Minibinder design against an archaeal DUF86 domain-containing protein

The binder covered a largely helical surface of its target, a DUF86 domain-containing protein from Archaea. The site combined a patch of valine and isoleucine side chains with a neighboring loop and both basic and acidic residues.

Target sequence: MSKRTPELFVQDMLEAIEKIERYTSSIEDLEDFMREDMVVDAVLRNLEIIGEAAKNIPEDLRSKYGEIPWKRVVGLRNVVIHGYFAVDLEVVWVIVKRQLPELKEVLLKMMEELERSENK

Starting minibinder, 73 residues: MSEVFEAFAAELQEYADGAEEYADQSVEFYKEFDESLEPAADELSDDEYDRLWRGMFAVLFLFKQVREARAAQ

The predicted pose of the binder on its target:
Amino acid sequence: MSKRTPELFVQDMLEAIEKIERYTSSIEDLEDFMREDMVVDAVLRNLEIIGEAAKNIPEDLRSKYGEIPWKRVVGLRNVVIHGYFAVDLEVVWVIVKRQLPELKEVLLKMMEELERSENK
Amino acid sequence: MSEVFEAFAAELQEYADGAEEYADQSVEFYKEFDESLEPAADELSDDEYDRLWRGMFAVLFLFKQVREARAAQ
């Protein structure tokens, strides 16, 4: 029987990162990002999705992947806690350009290991 | 709350109190706070960690408000 819940949440995180990458692929700098209201909204929504998905991964599984900073990742859901007008887009840009690529790499490795475990 | 939590919360309050001084340093503040919090993560409950992250974003919001007020001058 496949383990649907943990793998689905990891996949949700990967898909949200990939959407952010696609939405920002033609944006060259912070000034352009700040002008793209629809892209900004989509990025913020997907950051929330990443954090909520990470929160749903069982603690006993998260502890096996300690190189992933799980509490920080769950914290991404708080970027918009004070409303969209409250968001510091320069920090969001740092998250998108510097932190998400590193997270994607480790999540891909985690997903490969989970798929191997499911196949026995 | 734990003593580790209270120390970080006090740090956030210091940044909030000094927002006029620190408002142009949002990225530096974010990176430094995030980096200092990482090694302490195991000493904090999930709720404590989450509250500190929410507090960090409240400080960032305060910094943004200060910058916007200056730009309107």

All structures, and the outcomes judged from their interfaces, were computed rather than measured. Each candidate was made from the baseline, the best design up to that point, and compared with it. Mutations always refer to the binder.

1. L44W, in the loop between helices 2 and 3, gave a predicted loss and was dropped. Tryptophan kept leucine's backbone hydrogen bond to target K71, but its ring added no contact, and binder A41 lost its own backbone bond to that lysine. The extra bulk may have disturbed the turn.

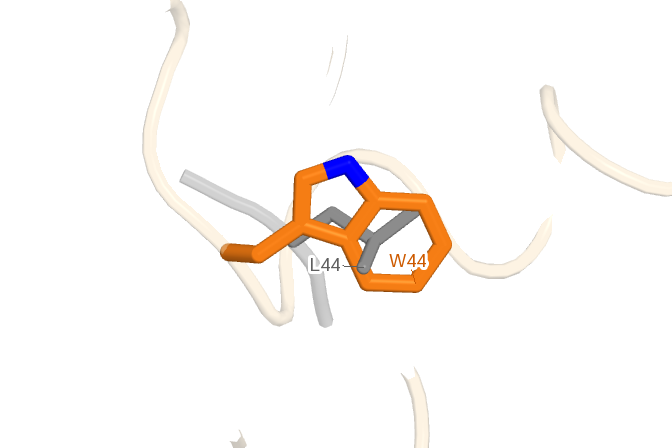
L44W, with no target residue near enough to draw; close-ups show old side chains in gray, new ones in orange and target residues in blue. Dashes in these pictures mark polar contacts in a single prediction; some don't hold up in repeat predictions, and the text doesn't count them.

2. D47E and L60P, both in helix 3, outperformed the starting design in silico and became the baseline. Position 47 made no steady target contact before or after. Leucine 60 had rested against target V91, whereas proline touched both V91 and D88. Binder Y30 and F57 gained hydrophobic contacts, although binder D50 lost its salt bridge to target R77. Proline often bends a helix and may have reseated this one, but neither mutation was tested alone.

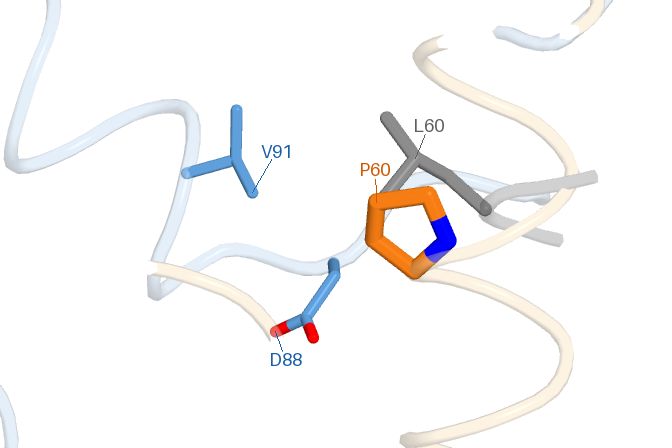
L60P beside target D88 and V91.

3. Y30F in helix 2 and D46E in helix 3 were computed to be strongly unfavorable. Lacking tyrosine's hydroxyl, F30 lost the hydrogen bond to target Q99, along with contact to V94, while staying against V91 and I95. Position 46 switched its salt bridge from target K71 to target K55. Either change could have been responsible, and neither was kept.

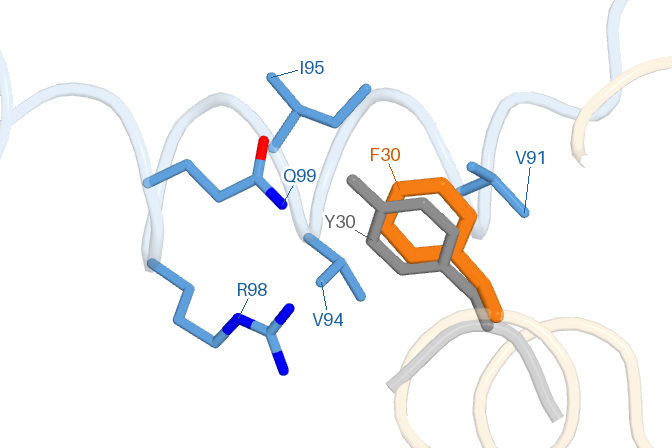
Y30F among target V91, V94, I95, R98 and Q99.

4. For E38D in helix 2 with F61G in helix 3, the predicted effect was sharply negative. E38 had touched target P69 and paired with target R72, while F61 had covered A86 and V87 in the target's loop. The candidate could not be placed reliably, so its contacts were unknown. Shortening the acid and removing the ring plausibly cost support at both sites.

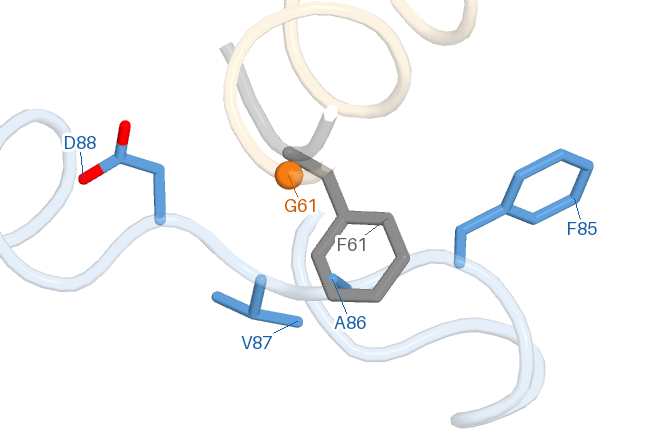
F61G beside target F85, A86, V87 and D88.

5. Y30R and K31G, neighbors in helix 2, produced a large predicted loss. Y30 had lain across target V91, V94 and I95 and bonded to Q99, and K31 had touched V94. No dependable binding arrangement emerged. Arginine probably suited this nonpolar patch poorly, and glycine may have loosened the helix.

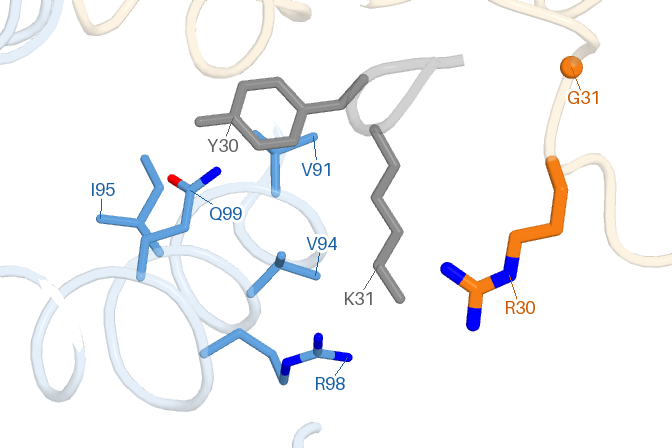
Y30R and K31G laid onto the earlier design's pose, near target V91, V94, I95, R98 and Q99.

6. With D34W in helix 2 and F61L in helix 3, the candidate was expected to be a much weaker binder. W34 still touched target R72 but gave up aspartate's salt bridge to it and the hydrogen bond to target Q99. L61 reached target A86 but no longer V87. Lost polar pairing and thinner coverage of the loop may both have mattered.

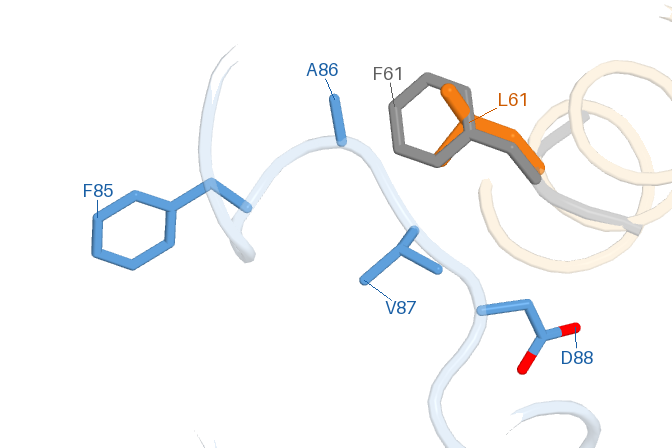
F61L next to target F85, A86, V87 and D88.

7. Y49Q and F57S, both in helix 3, underperformed by a wide margin in silico. Y49 had leaned on target K71, and F57 had nestled among target V79, V91 and I95. The new complex was too uncertain to interpret, though exchanging both rings for smaller polar groups likely removed useful packing.

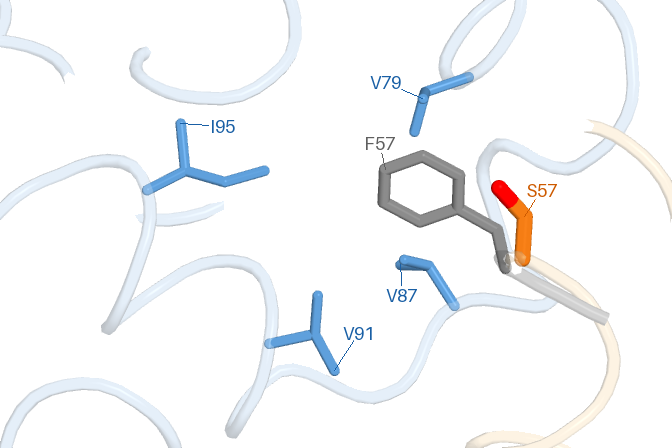
F57S laid onto the earlier design's pose, with target V79, V87, V91 and I95.

8. E38R in helix 2 and K64L in helix 3 were computed to be highly unfavorable. E38 had formed a salt bridge with target R72, and K64 had sat against target D88. With no trustworthy placement for the candidate, repulsion between the arginines and the loss of a positive charge near D88 remained only possible explanations.

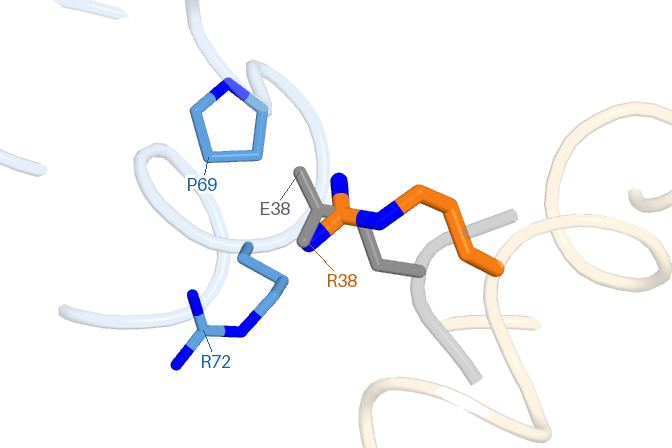
E38R with target P69 and R72.

9. D34G in helix 2 and K64R in helix 3 had a negative predicted effect. R64 kept lysine's contact with target D88 and added hydrogen bonds to the backbone of target F85 and V87. G34, however, only grazed target R72, forfeiting the salt bridge there and the bond to Q99. That cost may have outweighed the new bonds, and both mutations were discarded.

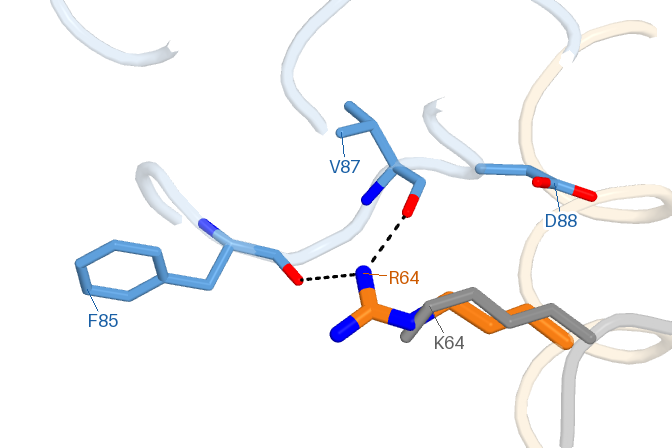
K64R alongside target F85, V87 and D88.

10. S45Y in the loop and D50I in helix 3 brought a large predicted loss. S45 had made only glancing contact with target K71, while D50 had hydrogen-bonded to target N78. Isoleucine's side chain cannot form that bond, and tyrosine may have crowded the loop, but the candidate's position was too uncertain to settle the cause.

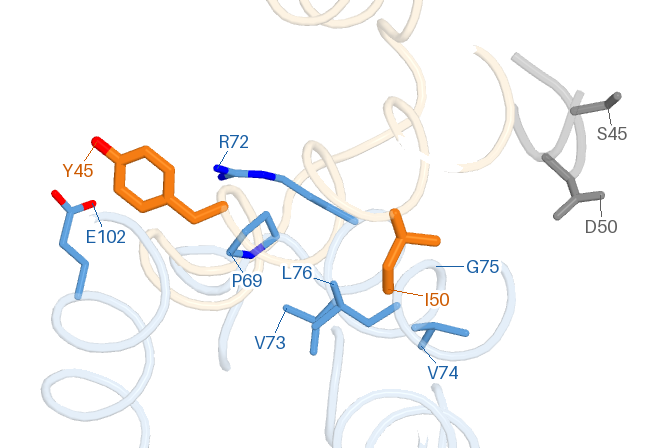
D50I and S45Y laid onto the earlier design's pose, with target residues including P69, R72 and G75.

11. F61H, alone in helix 3, underperformed the baseline in silico. Histidine stayed against target A86 and added a hydrogen bond to its backbone, but lost phenylalanine's contact with V87. Binder E38 also left target P69. Together with the glycine and leucine candidates, this suggested that a large nonpolar ring suited the loop better than an extra polar bond.

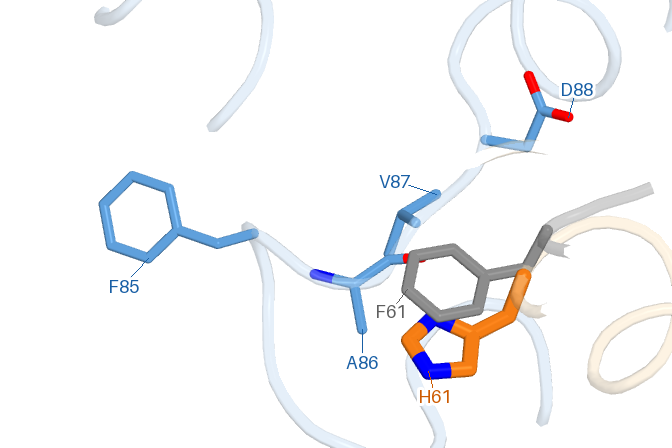
F61H facing target F85, A86, V87 and D88.

12. E38Q in helix 2 and F57W in helix 3 were expected to make a far weaker binder. Neutral Q38 touched target R72 without the former salt bridge. W57 kept phenylalanine's partners and also reached target N78 and I81, but binder Y30 and K31 lost target V94, and binder D34 lost its bond to Q99. The larger ring may have displaced helix 2, though the missing charge could also explain the result.

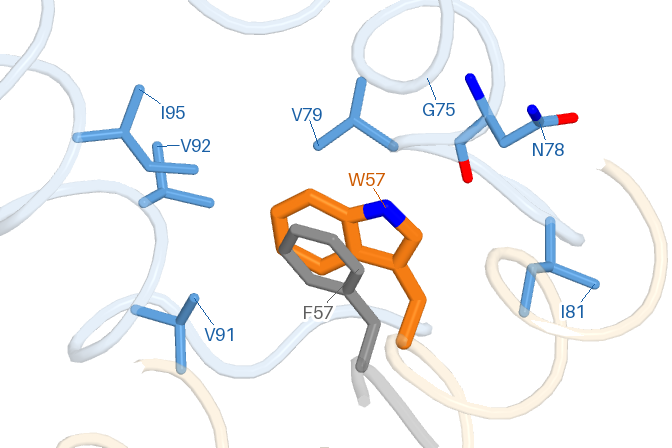
F57W amid target residues including N78, V79, I81, V91 and I95.

13. K31E, in helix 2, gave a predicted gain and joined D47E and L60P in the baseline. Lysine had put a positive charge close to target R98. Glutamate turned that likely repulsion into a salt bridge while preserving contact with target V94. No other contact changed, making charge complementarity the probable reason.

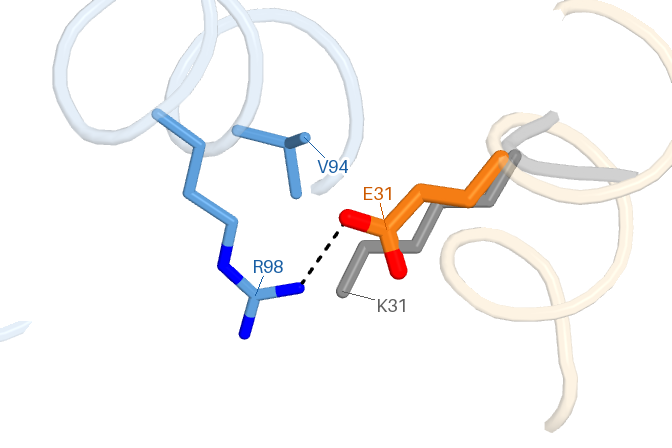
K31E beside target V94 and R98.

14. For Y30H in helix 2 with R54M in helix 3, the predicted effect was strongly negative. H30 retained target V91 and the hydrogen bond to Q99, but lost V94 and I95. R54 had bonded to target H82, whereas methionine merely brushed I81. Position 30 may have needed tyrosine's broad packing as well as its hydrogen bond, although the second mutation clouded that reading.

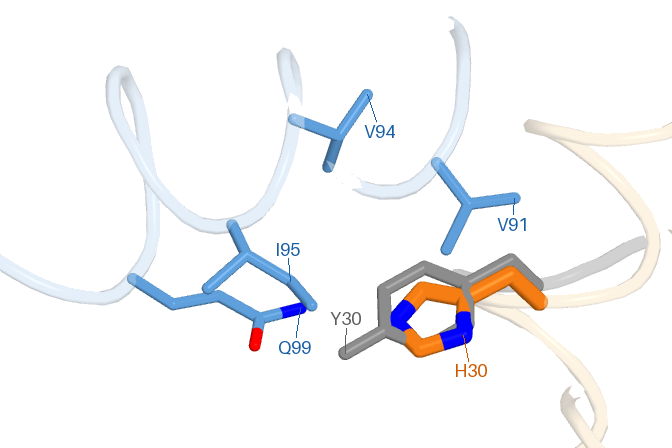
Y30H with target V91, V94, I95 and Q99.

15. E28P in helix 2 and W53N in helix 3 were computed to be strongly favorable, and both entered the baseline. Neither residue at position 28 engaged the target steadily. W53 had lain against target R72, G75 and L76, bonding to the G75 backbone. The smaller N53 stayed on G75 and hydrogen-bonded to target N78. Binder R54 and F57 gained contact with N78, and R54 with I81, while binder E38 left target P69. Removing bulk may have let helix 3 settle closer, but an indirect contribution from proline could not be excluded.

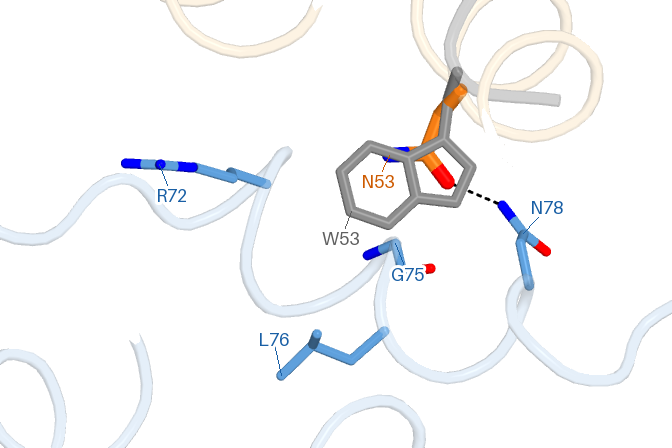
W53N near target R72, G75, L76 and N78.

16. F57Q, in helix 3, led to a large predicted loss and was not kept. Phenylalanine had contacted target N78, V79, V91 and I95, and with glutamine no reliable complex was obtained. This lone mutation, consistent with the serine candidate, suggested that the site depended on a hydrophobic side chain.

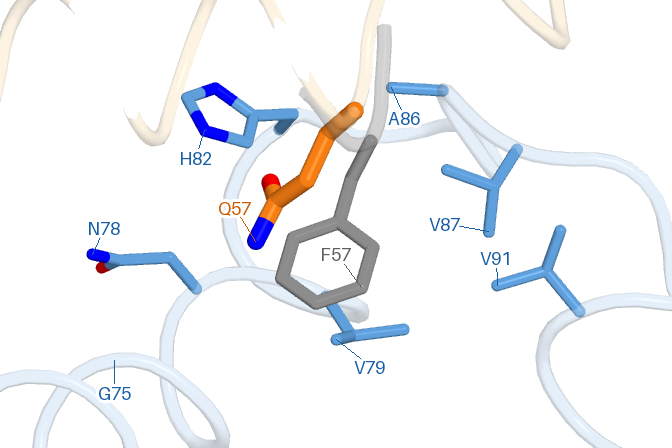
F57Q with target residues including N78, V79, V87 and V91.

Candidate 15 was the best overall. Carrying E28P, K31E, D47E, W53N and L60P, it had a confidently predicted interface and far outperformed the starting design in silico.

Final sequence: MSEVFEAFAAELQEYADGAEEYADQSVPFYEEFDESLEPAADELSDEEYDRLNRGMFAVPFLFKQVREARAAQ

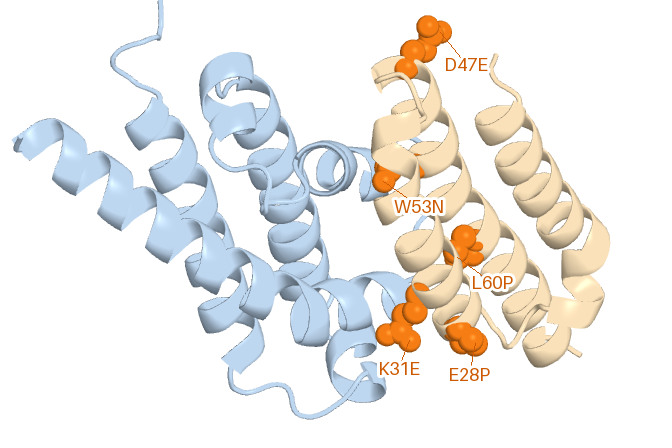
The final complex, with the target pale blue, the binder pale orange and side chains that differ from the start as orange spheres.

The predictions favored an aromatic core on the binder: tyrosine at 30 to cover target V91, V94 and I95 and bond to Q99, phenylalanine at 57 against V79, V91 and I95, and phenylalanine at 61 over A86 and V87. Around that core they favored complementary charges, with binder E31, D34 and D46 meeting target R98, R72 and K71, respectively, and binder K64 and R67 near target D88. Of these pairings, only the one at 31 was tested in isolation. Compact polar residues at 50 and 53 suited target N78, and proline at 60 fitted against D88 and V91, though N53 and P60 each arrived with another mutation. The predictions argued against polar replacements at 57 or 61, a positive charge facing target R98, and tryptophan at 44. Less directly, through paired mutations, they also discouraged replacing binder Y30, D34 or E38, or enlarging F57.